The target was the sensory transduction protein LytR from Eubacteriales.

Target sequence: MLFEKAGTYLNLTNQSFSFSYRRVRYSLKFDEILYLEKRGRQAIIHTKKMKYQSNMNLNEIWEKLDERMFAAVHGSFIVNLKHVHSVSSGMVMLTDGTELGVTRGYRKELTKKHIAFVQGGM

Starting minibinder sequence: QPVIVPESPAERRARNAAYRRMMRAWLRANPEALADEDEDGGRGRRRRAEEEEEDRRMARFWEEMWRELD

Co-folded model of the target and the binder:
């Protein structure tokens, strides 16, 4: 039981998101991604050390992410639940001190997914 | 322009400070954002329209603030 939960947790965090930039293929482990934001028709992927601009939009990237590990906080931002420090009414704080608003239509799902993520292997 | 950009610790601190200022400005302009969420009520067409409007306001807020920071 404990081994299976640890194995599920490792599978979630060891997954990777791949994209291309200037004909080079990049891969980011989900663990490295703090949050993603919409910028026009493109998306910016924020990691601990770097920002990546992708030609894919946020919706296209969302389809490649694991919904057990990522959650939208409004239509322009997706956060990595592993890097959420706290969730309060109207805001989420990430472990790097980033504060993002959470619109009312997203609060219930964010809270549910965060509880499930915490219970699922941590 | 497509960008893969390192972010130094100083740049990250500045971005986090800017985000914090922007979020505080948002909450001052939108005090209803701090209200407790209604668990069951308001799932009708009007409630969804209000939530969609809030989401659009947040998106415009971030776009405007990004222009000023860039």
């Amino acid at each position: 039981m404990l081994f299976e939960k640890a194995g599920t947790y490792l599978n979630l965090t060891n997954q990777s998101f791949s994209f291309s930039y200037r004909r080079v293929r990049y891969s980011l482990k989900f663990d490295e991604i703090l949050y993603l934001e919409k910028r026009g028709r493109q998306a910016i992927i924020h990691t601990k050390k770097m920002k990546y601009q992708s030609n894919m939009n946020l919706n296209e990237i969302w389809e490649k992410l694991d919904e057990r590990m990522f959650a939208a906080v409004h239509g322009s931002f997706i956060v990595n639940l592993k890097h959420v420090h706290s969730v309060s009414s109207g805001m989420v704080m990430l472990t790097d001190g980033t504060e993002l608003g959470v619109t009312r239509g997203y609060r219930k799902e964010l809270t549910k997914k965060h509880i499930a993520f915490v219970q699922g292997g941590m | 322009q497509p960008v893969i950009v390192p972010e130094s610790p100083a740049e990250r601190r500045a971005r986090n400070a800017a985000y914090r200022r922007m979020m505080r400005a948002w909450l001052r302009a939108n005090p209803e954002a701090l209200a407790d969420e209604d668990e069951d009520g308001g799932r009708g067409r009007r409630r969804r329209a209000e939530e969609e409007e809030e989401d659009r306001r947040m998106a415009r807020f971030w776009e405007e603030m990004w222009r000023e920071l860039d």

All structures and effects on binding described here were computed, not measured.

## Trial 1: Arg15 and Arg20

Arg15Glu and Arg20Ile, in the binder's first helix, were predicted to be harmful, and the starting design remained the template, the best design so far. Arg15 had hydrogen-bonded to target Tyr35 and Thr98 and formed a salt bridge with Asp96, whereas Arg20 only grazed the target. The variant could not be placed reliably, but a glutamate facing target Asp96 would plausibly turn attraction into repulsion.

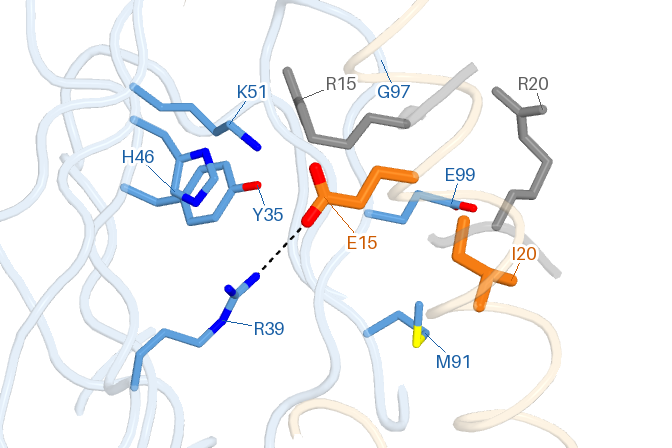
Arg15Glu and Arg20Ile, with old side chains gray, new ones orange, and target residues including Tyr35, Gly97 and Glu99 blue. Here and below, any dashes link polar atoms that lie close in one sampled model; the text goes by what most predictions agree on, which may be fewer bonds.

## Trial 2: Asn16 and Met23

With Asn16Gln and Met23Tyr, also in the first helix, predicted affinity rose, and the variant became the template. Gln16 kept the hydrogen bonds to target Thr98 and the Asp96 backbone and added packing against Thr98. Met23 had rested on target Leu100 and Gly101; Tyr23 lay against Met91 and Gly101 and hydrogen-bonded to the Gly90 backbone. A ring tipped with a hydroxyl may suit this mix of nonpolar surface and exposed backbone, although either replacement could have supplied the gain.

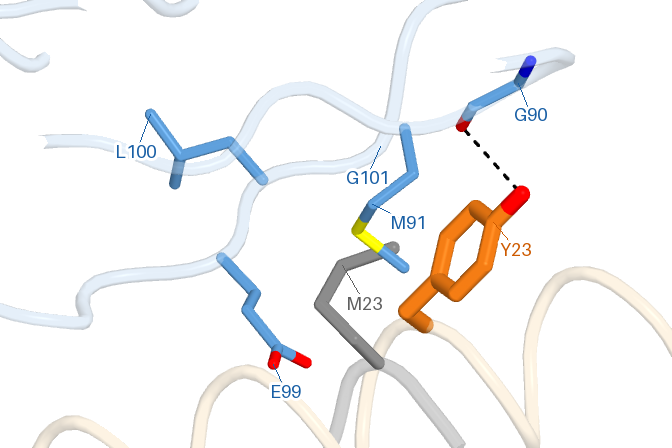
Met23Tyr beside target Gly90, Met91, Leu100 and Gly101.

## Trial 3: Gln16 and Arg28

The reversion Gln16Asn, paired with Arg28Glu, scored below the new template. The shorter amide retained its contacts with target Thr98 but lost the hydrogen bond to the Asp96 backbone. Position 28, later in the first helix, made no stable contact in either form. Glutamine's reach may therefore have mattered, though the charge reversal could also have contributed.

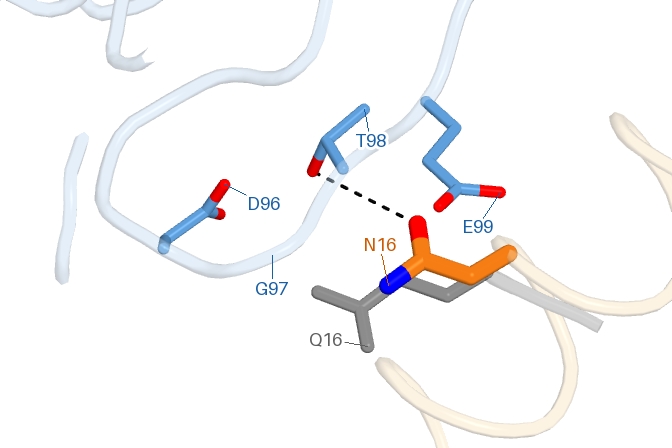
Gln16Asn with target Asp96, Gly97, Thr98 and Glu99.

## Trial 4: Val3, Met22 and Glu51

Computed binding went up with Val3Ala, Met22Phe and Glu51Tyr, and all three were carried forward. In the N-terminal loop, Ala3 preserved the backbone hydrogen bond with target Gln53 and packed against Tyr26 as well as Tyr21. In the second helix, Tyr51 covered target Arg104 and Gly105, as glutamate had, perhaps offering a broader surface. Position 22 stayed out of steady contact. Elsewhere, binder Tyr23 gained packing with target Gly90, and binder Glu37 with target Arg107. No single replacement could be credited.

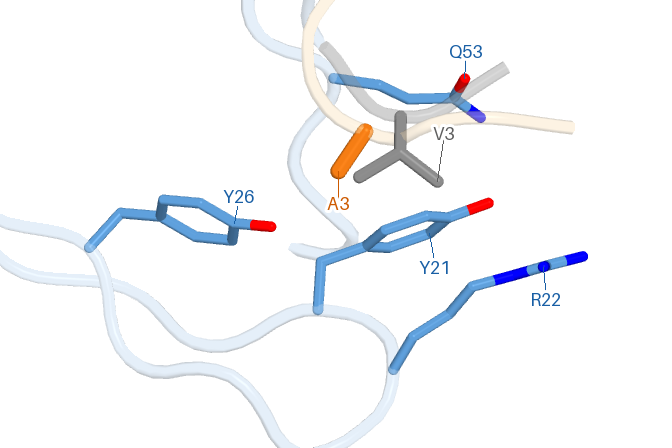
Val3Ala among target Tyr21, Arg22, Tyr26 and Gln53.

## Trial 5: Ala33 and Asp55

Ala33Leu with Asp55Met ranked far lower than the template. The backbone of loop residue Ala33 had hydrogen-bonded to target Arg107, while Asp55, in the second helix, bonded to the target Gly75 backbone and lay against Tyr106. Methionine is poorly suited to such a polar role, but without a dependable model of the variant complex, the cause remained uncertain.

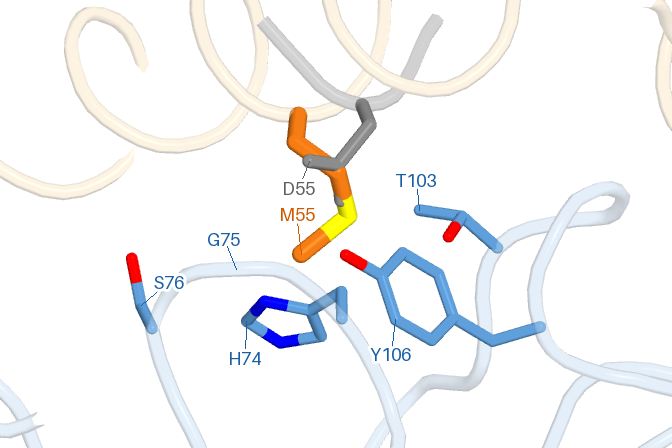
Asp55Met laid onto the template's pose, near target His74, Gly75 and Tyr106.

## Trial 6: Leu34 and Trp62

Predicted affinity fell with Leu34Arg and Trp62Phe. In the central loop, Leu34 had brushed target Ser89 and Gly90, and arginine found no lasting partner. In the second helix, the smaller ring of Phe62 still met target Phe77. Packing between binder Tyr23 and target Gly90 disappeared, as did that between binder Glu37 and target Arg107, but these modest shifts offered no clear explanation.

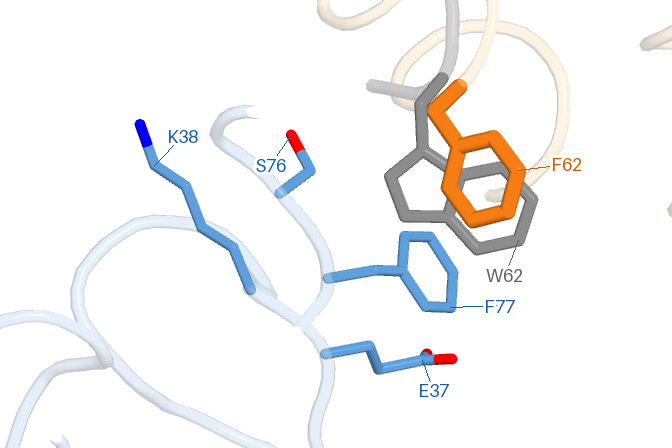
Trp62Phe with target Glu37, Lys38, Ser76 and Phe77.

## Trial 7: Arg12 and Glu37

The binder replacements Arg12Glu and Glu37Phe were predicted to be harmful. Arg12, in the first helix, had lightly touched target Asp96. Glutamate put a like charge beside it, and the salt bridge from binder Arg15 to that aspartate was lost, suggesting that added acid was unwelcome there. In the loop, Phe37 also gave up the glutamate's contact with target Arg107.

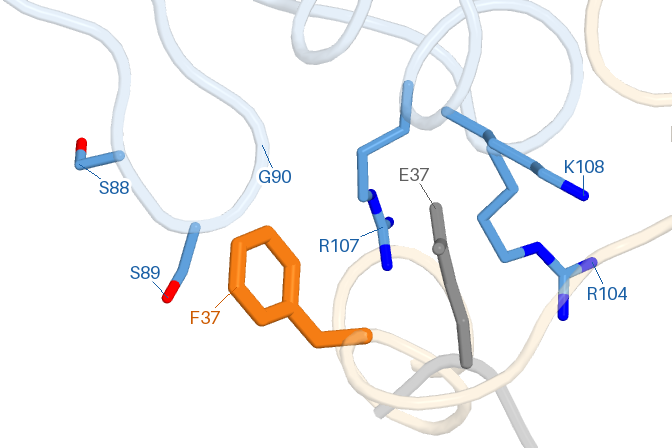
Binder Glu37Phe with target Arg104, Arg107 and Lys108.

## Trial 8: Pro6, Glu54 and Asp55

When Pro6Leu, Glu54Met and Asp55Gly were combined, computed binding went down sharply. Glu54, in the second helix, had held target Arg104 through packing, a salt bridge and a hydrogen bond to its backbone; methionine kept only the packing with Thr103. Gly55, lacking a side chain, lost the bond to target Gly75 and may have loosened the helix. In the binder's strand, Leu6 reached target Lys49 in addition to Met50. Removal of the two acids seemed the likelier cause.

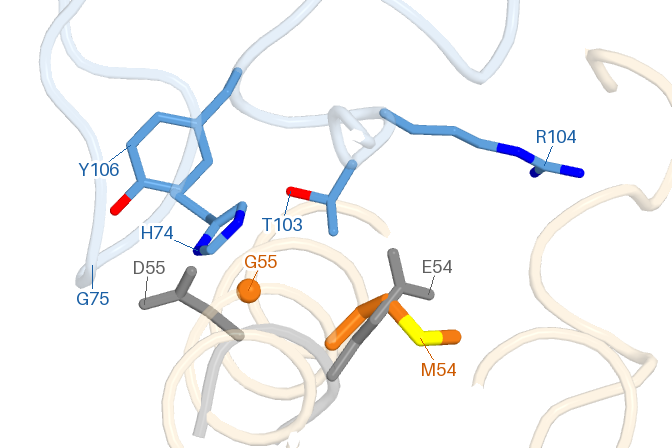
Asp55Gly and Glu54Met facing target Gly75, Thr103, Arg104 and Tyr106.

## Trial 9: Ala3 and Gln16

The variant carrying Ala3Ile and Gln16Asn ranked lower. Ile3 maintained the backbone pairing with target Gln53 but, like the earlier valine, packed against Tyr21 without Tyr26. Asn16 again lost the hydrogen bond to the target Asp96 backbone. Both observations fitted a preference for alanine over branched residues at position 3 and for the longer amide at 16, without separating the two effects.

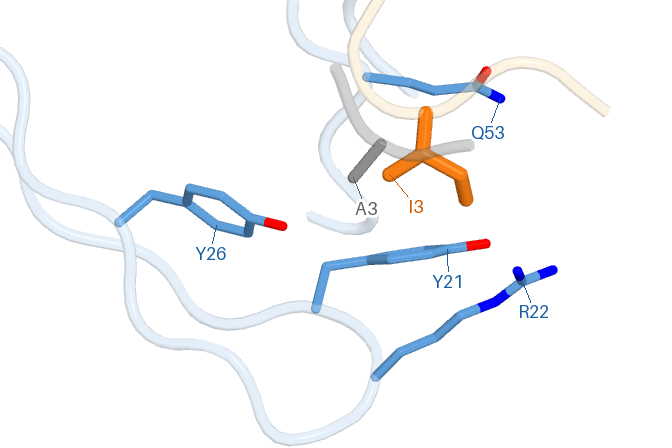
Ala3Ile beside target Tyr21, Tyr26 and Gln53.

## Trial 10: Tyr19 and Arg20

Tyr19Ala and Arg20Trp together scored far below the template. From the first helix, Tyr19 had packed against target Tyr35, Thr98 and Leu100 and hydrogen-bonded to target Tyr35 and Glu37. Alanine, with neither ring nor hydroxyl, scarcely reached the surface. Since Trp20 lay against target Glu99 as arginine had, the missing tyrosine probably accounted for much of the loss.

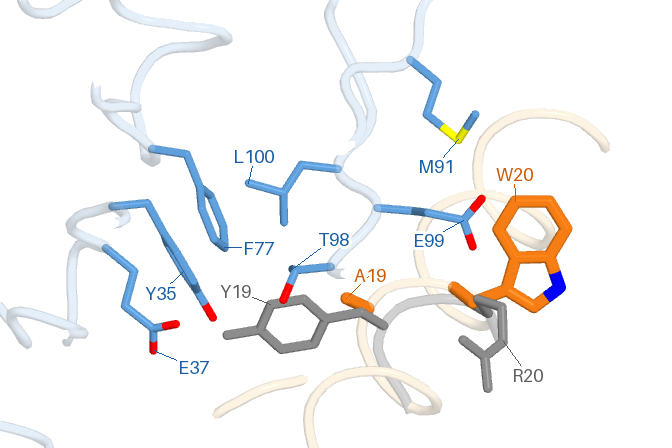
Tyr19Ala and Arg20Trp with target Tyr35, Glu37, Glu99 and Leu100.

## Trial 11: Glu54 and Asp55

After Glu54Leu and Asp55Glu, predicted affinity fell steeply. Leu54 lost the contacts with target Thr103 and Arg104, whereas Glu55 still bonded to the Gly75 backbone and packed against His74 and Tyr106. This pointed to the value of a carboxylate at position 54. However, binder Arg15 and Gln16 also lost their bonds to target Asp96, so the disturbance extended beyond the second helix.

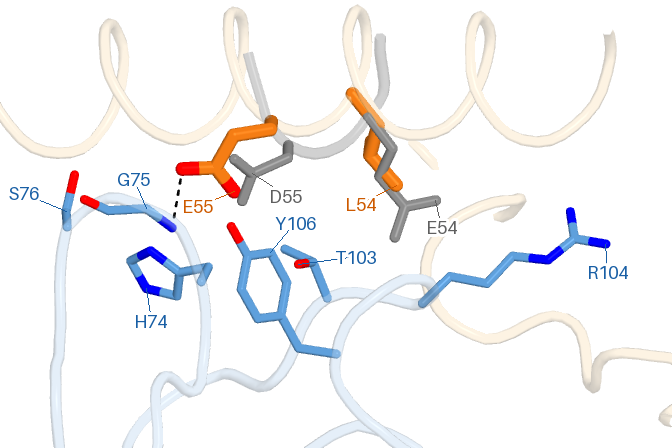
Asp55Glu and Glu54Leu near target His74, Gly75, Arg104 and Tyr106.

## Trial 12: Glu50 and Asp55

Glu50Tyr and Asp55Trp, both in the second helix, were predicted to be very harmful. No trustworthy binding arrangement emerged. Because Glu50 had lacked a steady partner, a reasonable inference was that bulky tryptophan did not fit where aspartate had met target Gly75 and Tyr106.

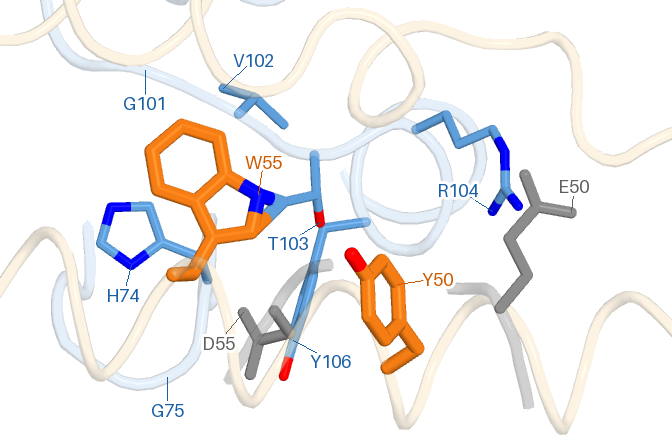
Asp55Trp and Glu50Tyr with target His74, Gly75, Arg104 and Tyr106.

## Trial 13: Ala3, Pro6 and Trp26

Ala3Asp, Pro6Glu and Trp26Phe left computed binding essentially unchanged, and the template was retained. Asp3 exchanged packing against target Tyr26 for a salt bridge with Arg22, Glu6 still rested on target Met50, and Phe26 lost only a marginal contact with target Thr103. Binder Glu37 left target Arg107, and binder Asp55 lost its bond to target Gly75, so those interactions were apparently dispensable or compensated here.

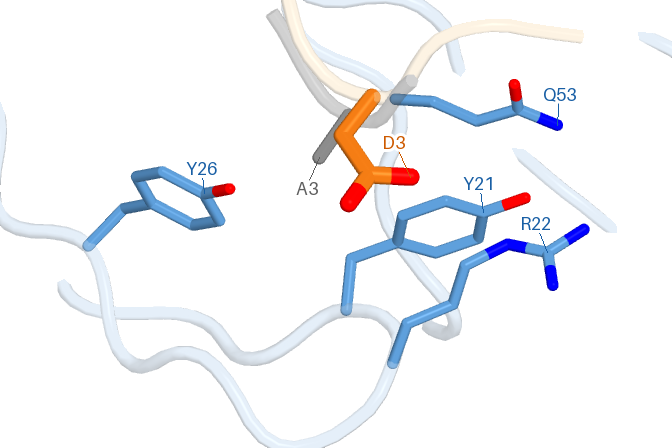
Ala3Asp among target Tyr21, Arg22, Tyr26 and Gln53.

## Trial 14: Gln16, Tyr19 and Tyr23

A first helix bearing Gln16Ser, Tyr19Leu and Tyr23Lys ranked far lower. Ser16 no longer bonded to the target Asp96 backbone, and Leu19 lost the tyrosine's hydrogen bonds and close packing. Lys23 stayed against target Met91 and formed a salt bridge with Glu99, but relinquished Gly90 and Gly101. An aliphatic side chain and a new charge pair seemed poor substitutes for rings that both packed and hydrogen-bonded.

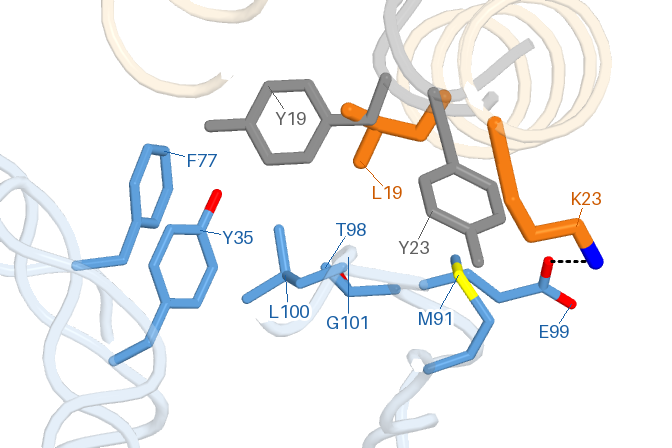
Tyr19Leu and Tyr23Lys facing target Tyr35, Met91, Thr98 and Glu99.

## Trial 15: Ile4, Glu32 and Asp55

Ile4Thr, Glu32Asp and Asp55Ala produced a large fall in predicted affinity. In the strand, Ile4 had sat among target Tyr26, Met50 and Tyr52, a hydrophobic patch presumably less suited to the smaller, polar threonine. Alanine removed the carboxylate at position 55, while loop residue Glu32 had only skimmed target Arg104. The variant's placement was too uncertain to show which contacts survived.

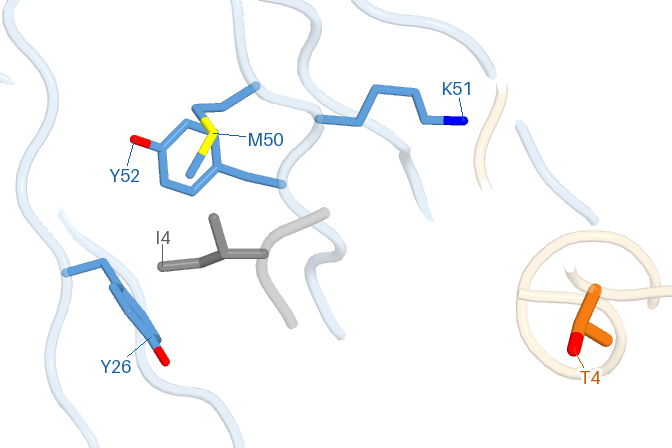
Ile4Thr laid onto the template's pose, with target Tyr26, Met50 and Tyr52.

## Trial 16: Leu34 and Arg47

Leu34Met and Arg47Lys were predicted to be harmless, but brought no gain and were not kept. Met34 lost leucine's faint contact with target Ser89 and Gly90. In the second helix, Lys47 avoided the close approach of Arg47 to the like-charged target Arg104. Neither new residue engaged the target steadily, consistent with conservative changes at the rim of the interface.

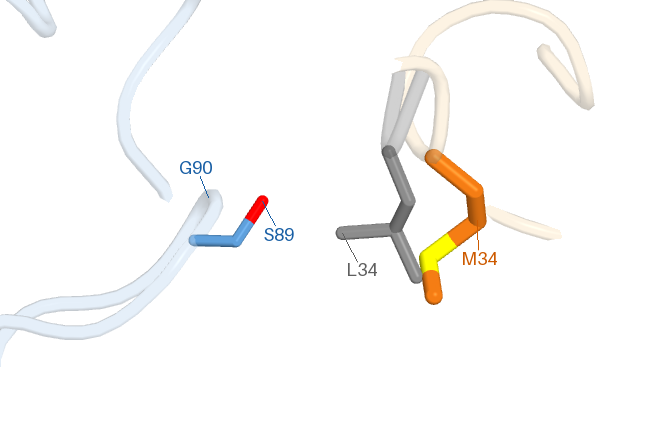
Leu34Met near target Ser89 and Gly90.

## Trial 17: Ala59 and Trp66

With Ala59Val and Trp66Arg in the second helix, the design scored above the template and replaced it. Ala59 had hardly reached target Ser76, whereas the larger valine packed against Lys38 and Gly75. Arg66 lay against target Arg39, as tryptophan had, despite their like charges. Binder Glu63 gained a salt bridge with target Lys38, while binder Tyr19 lost its bond to target Glu37. The added packing and charge pair may have outweighed the costs, but neither replacement was tested alone.

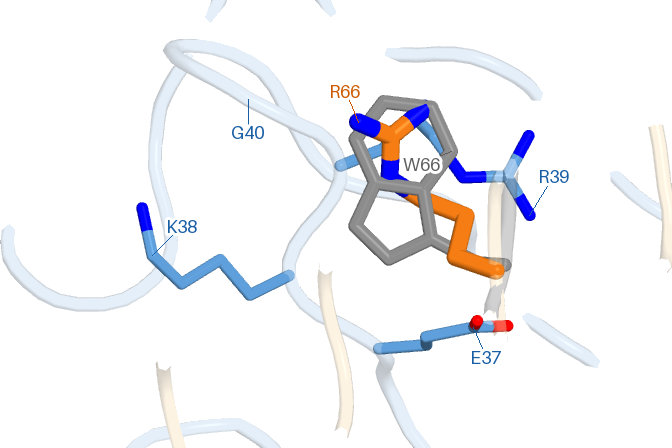
Trp66Arg beside target Glu37, Lys38, Arg39 and Gly40.

## Trial 18: Val5 and Glu37

Computed binding went down when Val5Ala and Glu37Ser were introduced into the new template. Ala5 kept the strand's backbone hydrogen bond with target Lys51 but no longer packed against it, and Ser37 lost contact with target Arg107. Binder Tyr19 also shifted from target Tyr35 toward Glu99 and Gly101. Either the shorter side chains or this rearrangement could have been responsible.

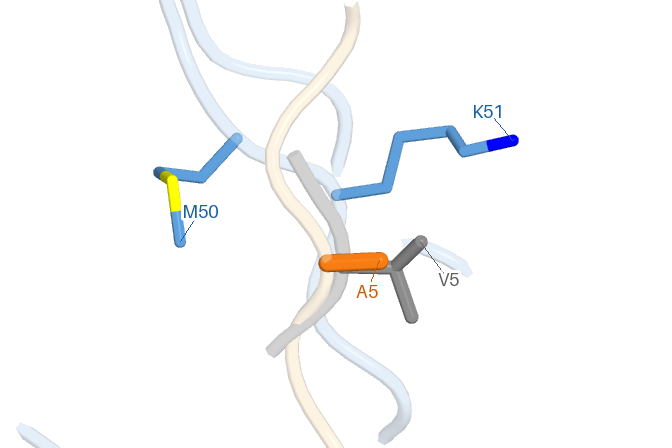
Val5Ala with target Met50 and Lys51.

## The resulting design and the target's preferences

The best design was that of trial 17, which ranked far higher than the start and had a confidently predicted interface. It carried Val3Ala, Asn16Gln, Met22Phe, Met23Tyr, Glu51Tyr, Ala59Val and Trp66Arg.

Final sequence: QPAIVPESPAERRARQAAYRRFYRAWLRANPEALADEDEDGGRGRRRRAEYEEEDRRMVRFWEEMRRELD

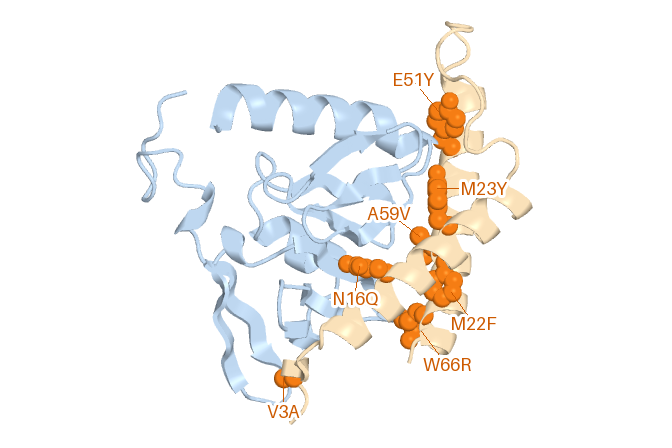
The whole final complex, with the target pale blue, the binder pale orange and side chains that differ from the start as orange spheres.

Because replacements always came in groups, preferences at single positions remained inferences. Near the binder's N-terminus, the predictions favored backbone pairing with target Lys49, Lys51 and Gln53, supported by hydrophobic Ile4 and Val5. In the first helix, they favored a positive Arg15 and the long amide of Gln16 beside target Asp96, with tyrosines at 19 and 23 supplying both packing and hydrogen bonds. In the second helix, they favored acidic Glu54 against target Arg104, compact Asp55 beside target Gly75, and packing from Tyr51, Val59 and Trp62.

The predictions argued against acids at binder positions 12 and 15, smaller side chains at 4, 5, 16 and 19, and hydrophobic residues at 54. They also favored leaving Asp55 alone, since every variant that replaced it, even with glutamate, ranked far lower.